Nanobody design against a PepSY domain-containing protein

A tryptophan, flanked by proline and serine, sits in a loop near the C terminus of the target, a PepSY domain-containing protein from Amaricoccus. Just before it in the sequence comes an arginine-rich strand.

Target sequence: MRIVPLAFAATLTALPAAAQNLPPANSLPLSEVVAKVEKTQPVRVFTEIEWEDDGYWDFDFINTDNRRARIRIDPFSGEPWSRRR

Starting nanobody (VHH): EVQLVESGGGLVQAGGSLRLSCAASGFSVSDSTMTWYRQAPGKEREWVAAIFPNGKTTYADSVKGRFTISRDNSKNTVYLQMNSLKPEDTAVYYCNVAVEKYGGLFLDYWGQGTQVTVSS

In silico complex, binder last:
Amino acid sequence: MRIVPLAFAATLTALPAAAQNLPPANSLPLSEVVAKVEKTQPVRVFTEIEWEDDGYWDFDFINTDNRRARIRIDPFSGEPWSRRR
Amino acid sequence: EVQLVESGGGLVQAGGSLRLSCAASGFSVSDSTMTWYRQAPGKEREWVAAIFPNGKTTYADSVKGRFTISRDNSKNTVYLQMNSLKPEDTAVYYCNVAVEKYGGLFLDYWGQGTQVTVSS
């Protein structure tokens, strides 16, 4: 029996690999991080959540005073991030 | 309390000049990146110019060579000198700063804006 190779075109052009630096597998799920931020910050609405190459979550939000705020969050603890020595 | 108060707007003929001021309180302008934005009716707010703590300045292409951002640390004030004004420079001009409060938290502050109208 001949196996005919299915030449289904791999039309997947190389997308920019913008996610070459992903959150570590042993870090908190993003859903838990969001919950911690909502508990500790006066969030009215999140406007953007990004994973940054430096190893933190970057949360942009409008707070309950209608002011734009940004906070950097450690993916392992869900606490405010600071650059380690 | 952080506050930004813009002034110096008004009506000017094309080719004219204006100097805008942004009086700051609650932080030192020398420690923060200070930014001017503008918003014309029906358009999105547009970045215009910035001055960094080290004194370096940057400008949007549309204003390079005509606008100059500067600061006077003793008055805690940032300026936007606008020369060779065009009708397309008509907008409300806003001063902006993002101030770090603690633990990686940054809050954006905006003034109420000052109207610049350039007649042809």
């Amino acid at each position: 029996m001949r196996i005919v190779p299915l030449a289904f075109a791999a039309t997947l052009t190389a997308l920019p690999a913008a996610a070459q630096n992903l959150p570590p597998a042993n870090s908190l799920p993003l859903s838990e991080v969001v919950a911690k931020v909502e508990k500790t910050q006066p969030v009215r609405v999140f406007t953007e959540i990004e994973w940054e190459d430096d190893g933190y979550w970057d949360f942009d939000f409008i707070n309950t005073d209608n002011r734009r705020a940004r906070i950097r969050i450690d993916p392992f603890s869900g606490e405010p991030w600071s650059r380690r020595r | 309390e952080v506050q930004l108060v813009e002034s110096g707007g008004g009506l000017v003929q094309a080719g004219g000049s204006l100097r805008l001021s942004c009086a700051a309180s609650g932080f030192s302008v020398s420690d923060s990146t200070m930014t001017w934005y503008r918003q014309a009716p029906g358009k999105e707010r547009e970045w215009v110019a910035a001055i960094f703590p080290n004194g370096k300045t940057t400008y949007a292409d549309s204003v390079k060579g005509r606008f100059t951002i500067s600061r006077d640390n003793s008055k805690n004030t940032v300026y936007l000198q606008m020369n060779s004004l065009k009708p397309e420079d008509t907008a409300v001009y806003y001063c902006n700063v993002a101030v770090e409060k603690y633990g990686g938290l940054f809050l954006d502050y905006w003034g109420q804006g000052t109207q610049v109208t350039v007649s042809s």

Nothing here was measured: every structure and every effect on binding was computed. Residues are numbered sequentially along each chain, without an antibody numbering scheme. Each step changed the incumbent, meaning the best nanobody so far, and was compared with it. The starting nanobody could not be placed on the target with confidence.

1. In silico, p.Gly103Ser/p.Leu105Ile lowered affinity for the target. These CDR3 changes added a small polar side chain and moved a hydrophobic branch closer to the backbone. Neither version had a reliable binding mode, so no contact could explain the loss. The starting design remained the incumbent.

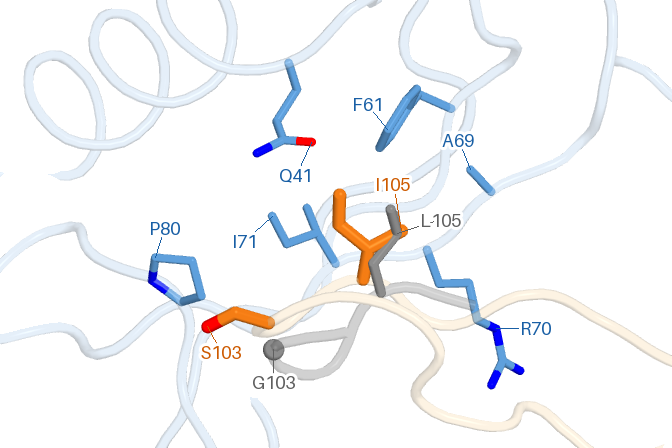
p.Gly103Ser/p.Leu105Ile near target Gln41, Ile71 and Pro80, with old side chains gray, new ones orange and target residues blue. In every panel, a dashed line is a polar contact in that particular model; the description keeps to bonds found in a majority of the models.

2. In the p.Leu105Ala/p.Leu107Phe variant, the predicted interaction with the target was weakened. One CDR3 leucine shrank to a methyl group while the other became aromatic. The placement was still uncertain, and neither change could be blamed individually. Both were dropped.

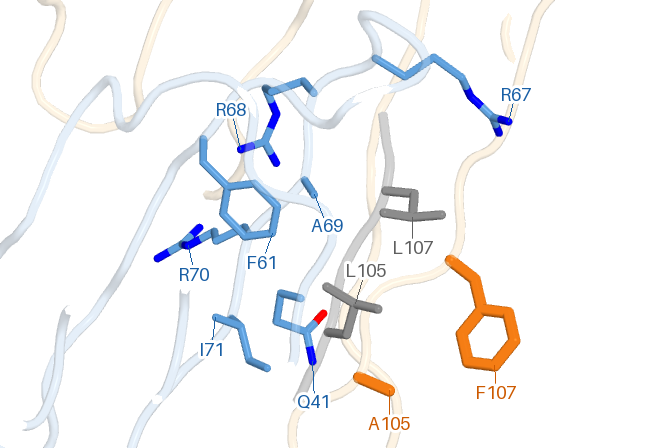
p.Leu105Ala/p.Leu107Phe with target Gln41, Phe61, the stretch from Arg67 to Arg70, and Ile71.

3. For p.Asp108Glu, the computed binding verdict was favorable. Where the aspartate version had no dependable placement, Glu108 in CDR3 packed against target Arg68, and their backbones formed a hydrogen bond. The extra methylene kept the negative charge and probably gave it a better reach along the arginine. This variant became the incumbent.

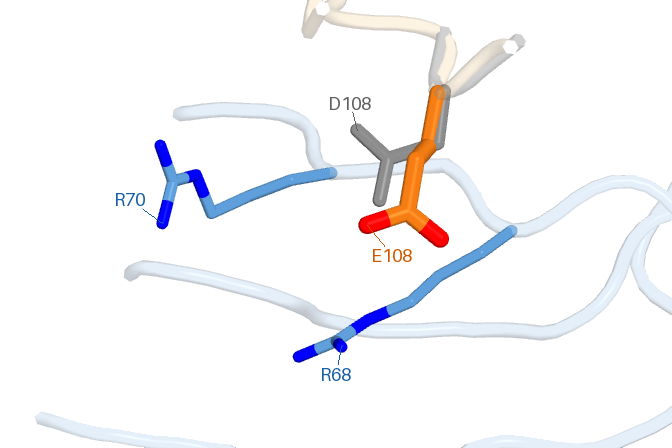
p.Asp108Glu beside target Arg68 and Arg70.

4. p.Leu105His left the modelled hold on the target far looser. The binder's Leu105 had rested against target Ile71, but with histidine the complex no longer had a credible arrangement. A polar imidazole was presumably a poor partner for that aliphatic surface. Leucine stayed.

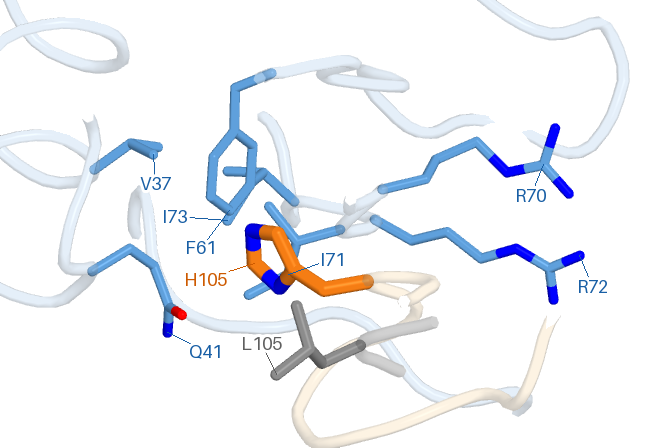
p.Leu105His laid onto the earlier pose, near target Gln41, Phe61 and Ile71.

5. Introducing p.Glu108Tyr lowered predicted binding. Glutamate had lain against target Arg68 and bonded to its backbone. Tyrosine, in a different binding pose, hydrogen-bonded to target Gln41 and packed against Ile71 and Pro80. These new contacts apparently did not make up for leaving the original arrangement, and Glu108 was retained.

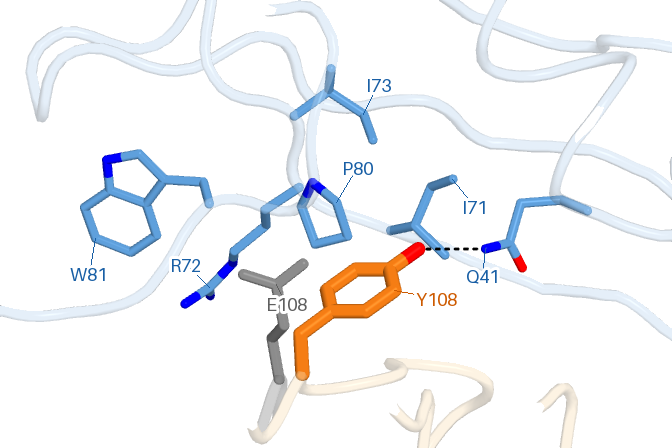
p.Glu108Tyr near target Gln41, Ile71 and Pro80, with the old binder laid onto the new pose.

6. When p.Gly103Pro/p.Leu107Ile was applied, the computed interaction strengthened. The binder's Gly103 had grazed target Ile71, Arg72, Pro80 and Trp81, and proline only brushed Pro80, Trp81 and Ser82. At binder position 107, leucine had packed against target Arg67 and Ala69, whereas isoleucine kept just Arg67. The contacts therefore did not explain the gain. Proline may have stiffened the loop, and β-branched isoleucine suits an extended backbone, but neither was tested alone. The pair was carried forward.

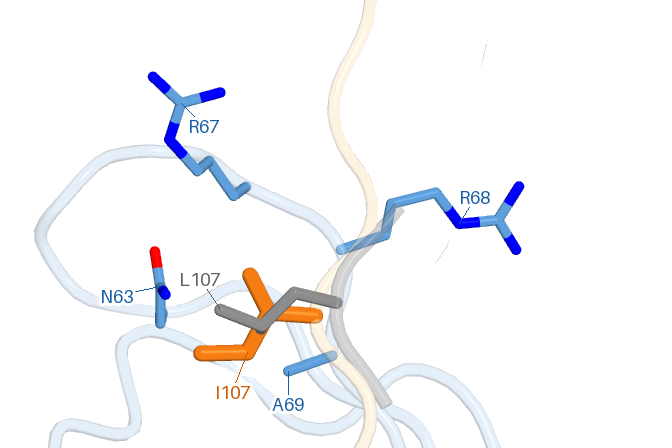
p.Leu107Ile beside target Asn63, Arg67, Arg68 and Ala69.

7. In silico, p.Leu105Tyr/p.Phe106Leu reduced affinity. The binder's Leu105 had packed against target Gln41 and Ile71, while tyrosine lay against Phe61, Ala69 and Ile71. Leucine at binder position 106 preserved the backbone hydrogen bond to target Arg70 but lost the phenylalanine's packing on Arg72. An aromatic face suits an arginine side chain, so that loss may have mattered, although the tyrosine could equally have been responsible. The incumbent stood.

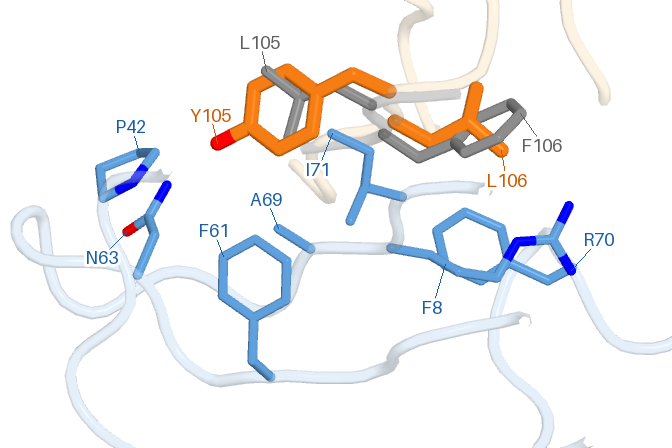
p.Leu105Tyr/p.Phe106Leu near target Phe61, Ala69, Arg70 and Ile71, with the old binder laid onto the new pose.

8. In the p.Ile107Val variant, the modelled interaction was essentially preserved. Valine packed against target Arg67 as isoleucine had, suggesting that the smaller β-branched side chain was enough for this contact. With no clear gain, Ile107 was kept.

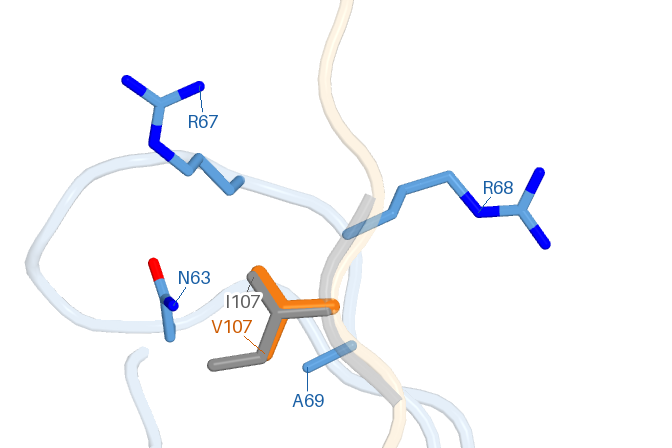
p.Ile107Val beside target Asn63, Arg67, Arg68 and Ala69.

9. For p.Gly104Leu, the predicted binding verdict was strongly unfavorable. The binder's Gly104 had made a main-chain hydrogen bond with target Arg72, and with leucine there was no trustworthy placement at all. Glycine allows close backbone approach and conformations that other residues find costly, and either property could have been needed here. The change was discarded.

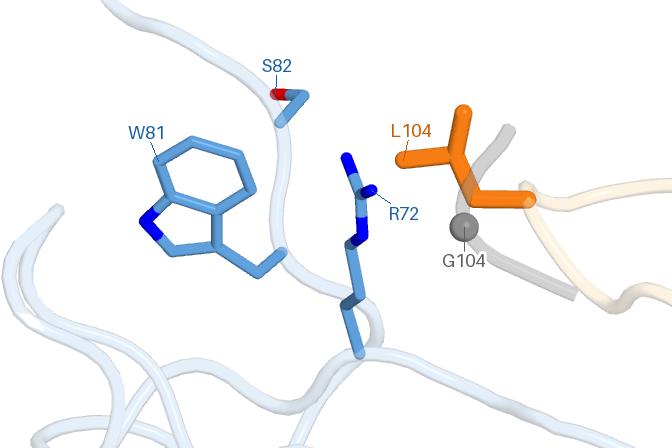
p.Gly104Leu with target Arg72, Trp81 and Ser82.

10. p.Tyr109Leu left the computed grip on the target looser. The binder's tyrosine had packed against target Arg67, which leucine scarcely reached. Binder Ile107 picked up a contact with target Ala69, but this did not compensate. The broad ring was probably the better surface for the arginine to lie against, and Tyr109 remained.

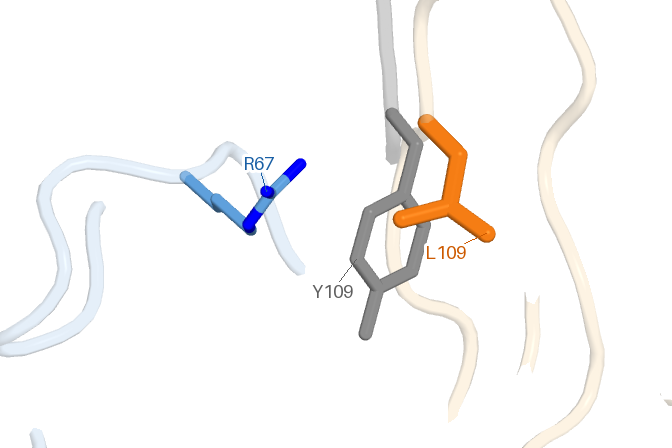
p.Tyr109Leu beside target Arg67.

11. Introducing p.Gly104Leu/p.Tyr109Val lowered predicted binding sharply. The incumbent's backbone bond from Gly104 to target Arg72 and its Tyr109 packing on target Arg67 gave way to a complex with no dependable geometry. Leucine at 104 had done similar damage by itself in step 9, so little could be learned about the valine. Neither change was kept.

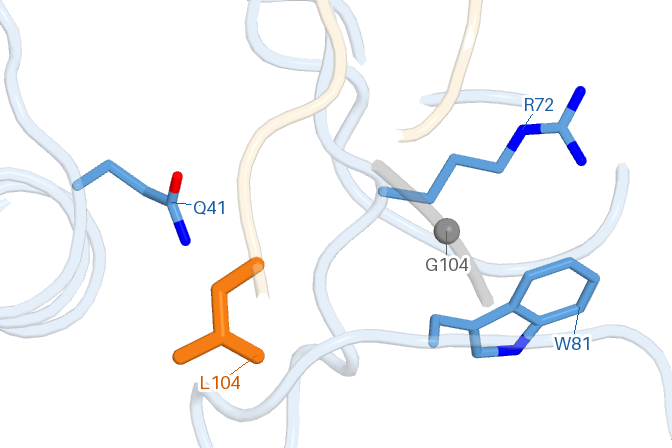
p.Gly104Leu laid onto the earlier pose, near target Gln41, Arg72 and Trp81.

12. When p.Thr58Ser/p.Ala98Met was applied, the modelled interaction grew stronger. Binder position 58, in CDR2, made no consistent contact with the target as either residue. In CDR3, Ala98 had made none either, but the longer methionine just reached target Arg70. Its flexible, nonpolar chain could suit the aliphatic stem of an arginine, though such a light touch could not settle which change helped. Both entered the incumbent.

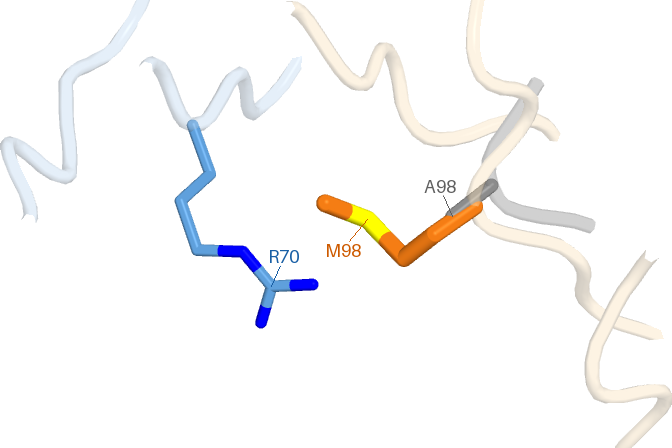
p.Ala98Met beside target Arg70.

13. In silico, p.Gly104Ala/p.Glu108Phe greatly lowered affinity. The binder's Gly104 had bonded to the backbone of target Arg72, and Glu108 had bonded to and packed against target Arg68. The variant could no longer be positioned reliably. The result echoed the earlier losses with leucine at 104 and an aromatic at 108, but did not show whether alanine alone would be tolerated. The incumbent was unchanged.

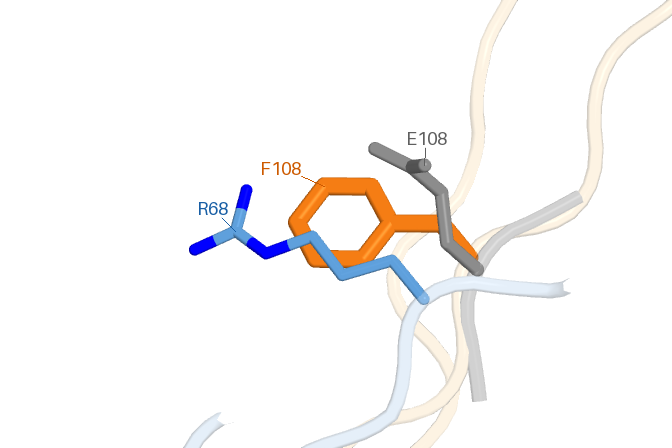
p.Glu108Phe laid onto the earlier pose, beside target Arg68.

14. In the p.Ser30Arg/p.Pro103Leu variant, the predicted interaction was weakened. Binder position 30, in CDR1, had no lasting target contact before or after. Leucine at 103 packed against target Ser82, where proline had only skimmed Pro80, Trp81 and Ser82. Losing proline's rigidity, or adding positive charge against an arginine-rich site, might have outweighed that firmer contact, but the two were not separated. Both changes were dropped.

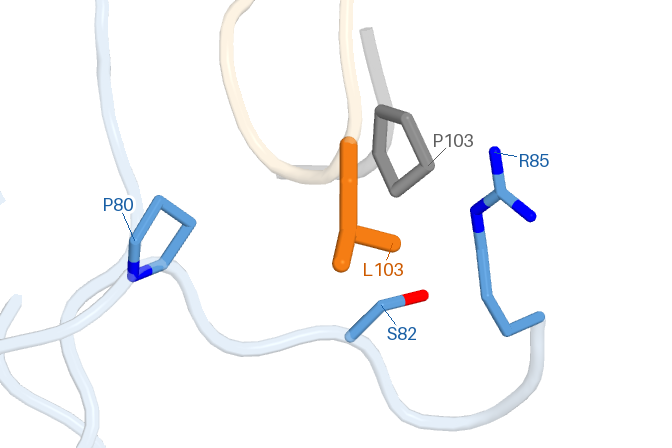
p.Pro103Leu near target Pro80, Ser82 and Arg85.

15. For p.Ser28Thr, the computed binding verdict was neutral. Neither side chain at this CDR1 position engaged the target consistently, so an added methyl group had little to act on. Ser28 stayed.

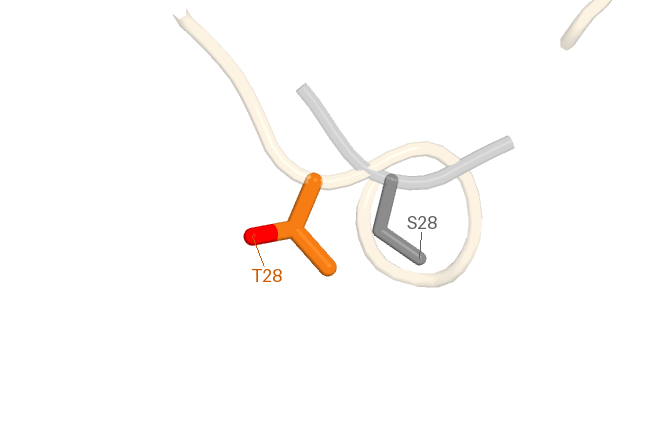
p.Ser28Thr, with no target residue close enough to be drawn.

16. p.Val99Pro/p.Lys101Val left the predicted hold on the target tighter. Neither CDR3 position made a persistent target contact before or after, but the binder's neighboring Met98 now packed against target Ala69 and Arg70. The effect thus seemed indirect: proline may have shaped the loop to seat the methionine, and removing lysine may have eased repulsion from the target's arginines. Their shares could not be distinguished, and both were kept.

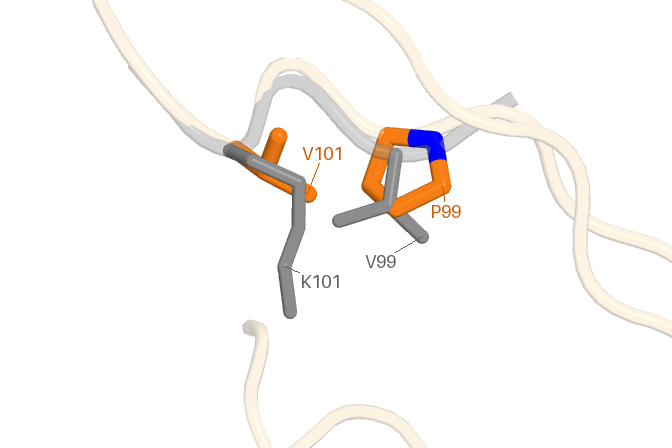
p.Val99Pro/p.Lys101Val, with no target residue close enough to be drawn.

The design from step 16 was the best overall. It carried p.Thr58Ser/p.Ala98Met/p.Val99Pro/p.Lys101Val/p.Gly103Pro/p.Leu107Ile/p.Asp108Glu, had a confidently modelled interface, and was predicted to bind far better than the start.

Final nanobody: EVQLVESGGGLVQAGGSLRLSCAASGFSVSDSTMTWYRQAPGKEREWVAAIFPNGKTSYADSVKGRFTISRDNSKNTVYLQMNSLKPEDTAVYYCNVMPEVYPGLFIEYWGQGTQVTVSS

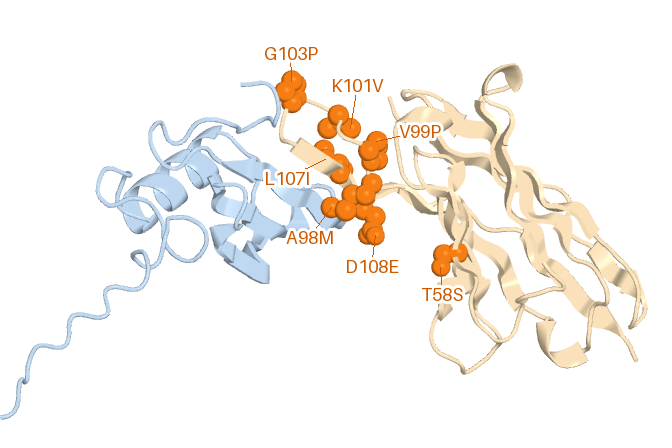
The whole final complex, with the target pale blue, the binder pale orange and side chains that differ from the start as orange spheres.

For this target, the predictions favored a CDR3 running alongside the strand from Arg67 to Arg72. Binder Gly104, Phe106 and Glu108 formed backbone hydrogen bonds with target Arg72, Arg70 and Arg68, respectively, as in a short β-sheet pairing. The preferred side chains complemented that strand: aliphatic Leu105 against target Gln41 and Ile71, aromatic Phe106 against Arg70 and Arg72, and acidic Glu108, which formed a salt bridge with Arg68 in the final model. Target Arg67 was best served by tyrosine at binder position 109, together with isoleucine or valine at 107. Binder Met98 covered target Ala69 and Arg70. Prolines at 99 and 103 and valine at 101 accompanied predicted gains, though only in paired changes.

The predictions argued against a bulky replacement for Gly104, histidine at 105, aspartate or an aromatic at 108, and trading the ring at 109 for leucine. New contacts were no guarantee of better computed binding, and the largest predicted losses came where a change unsettled the placement of CDR3 along the target's strand.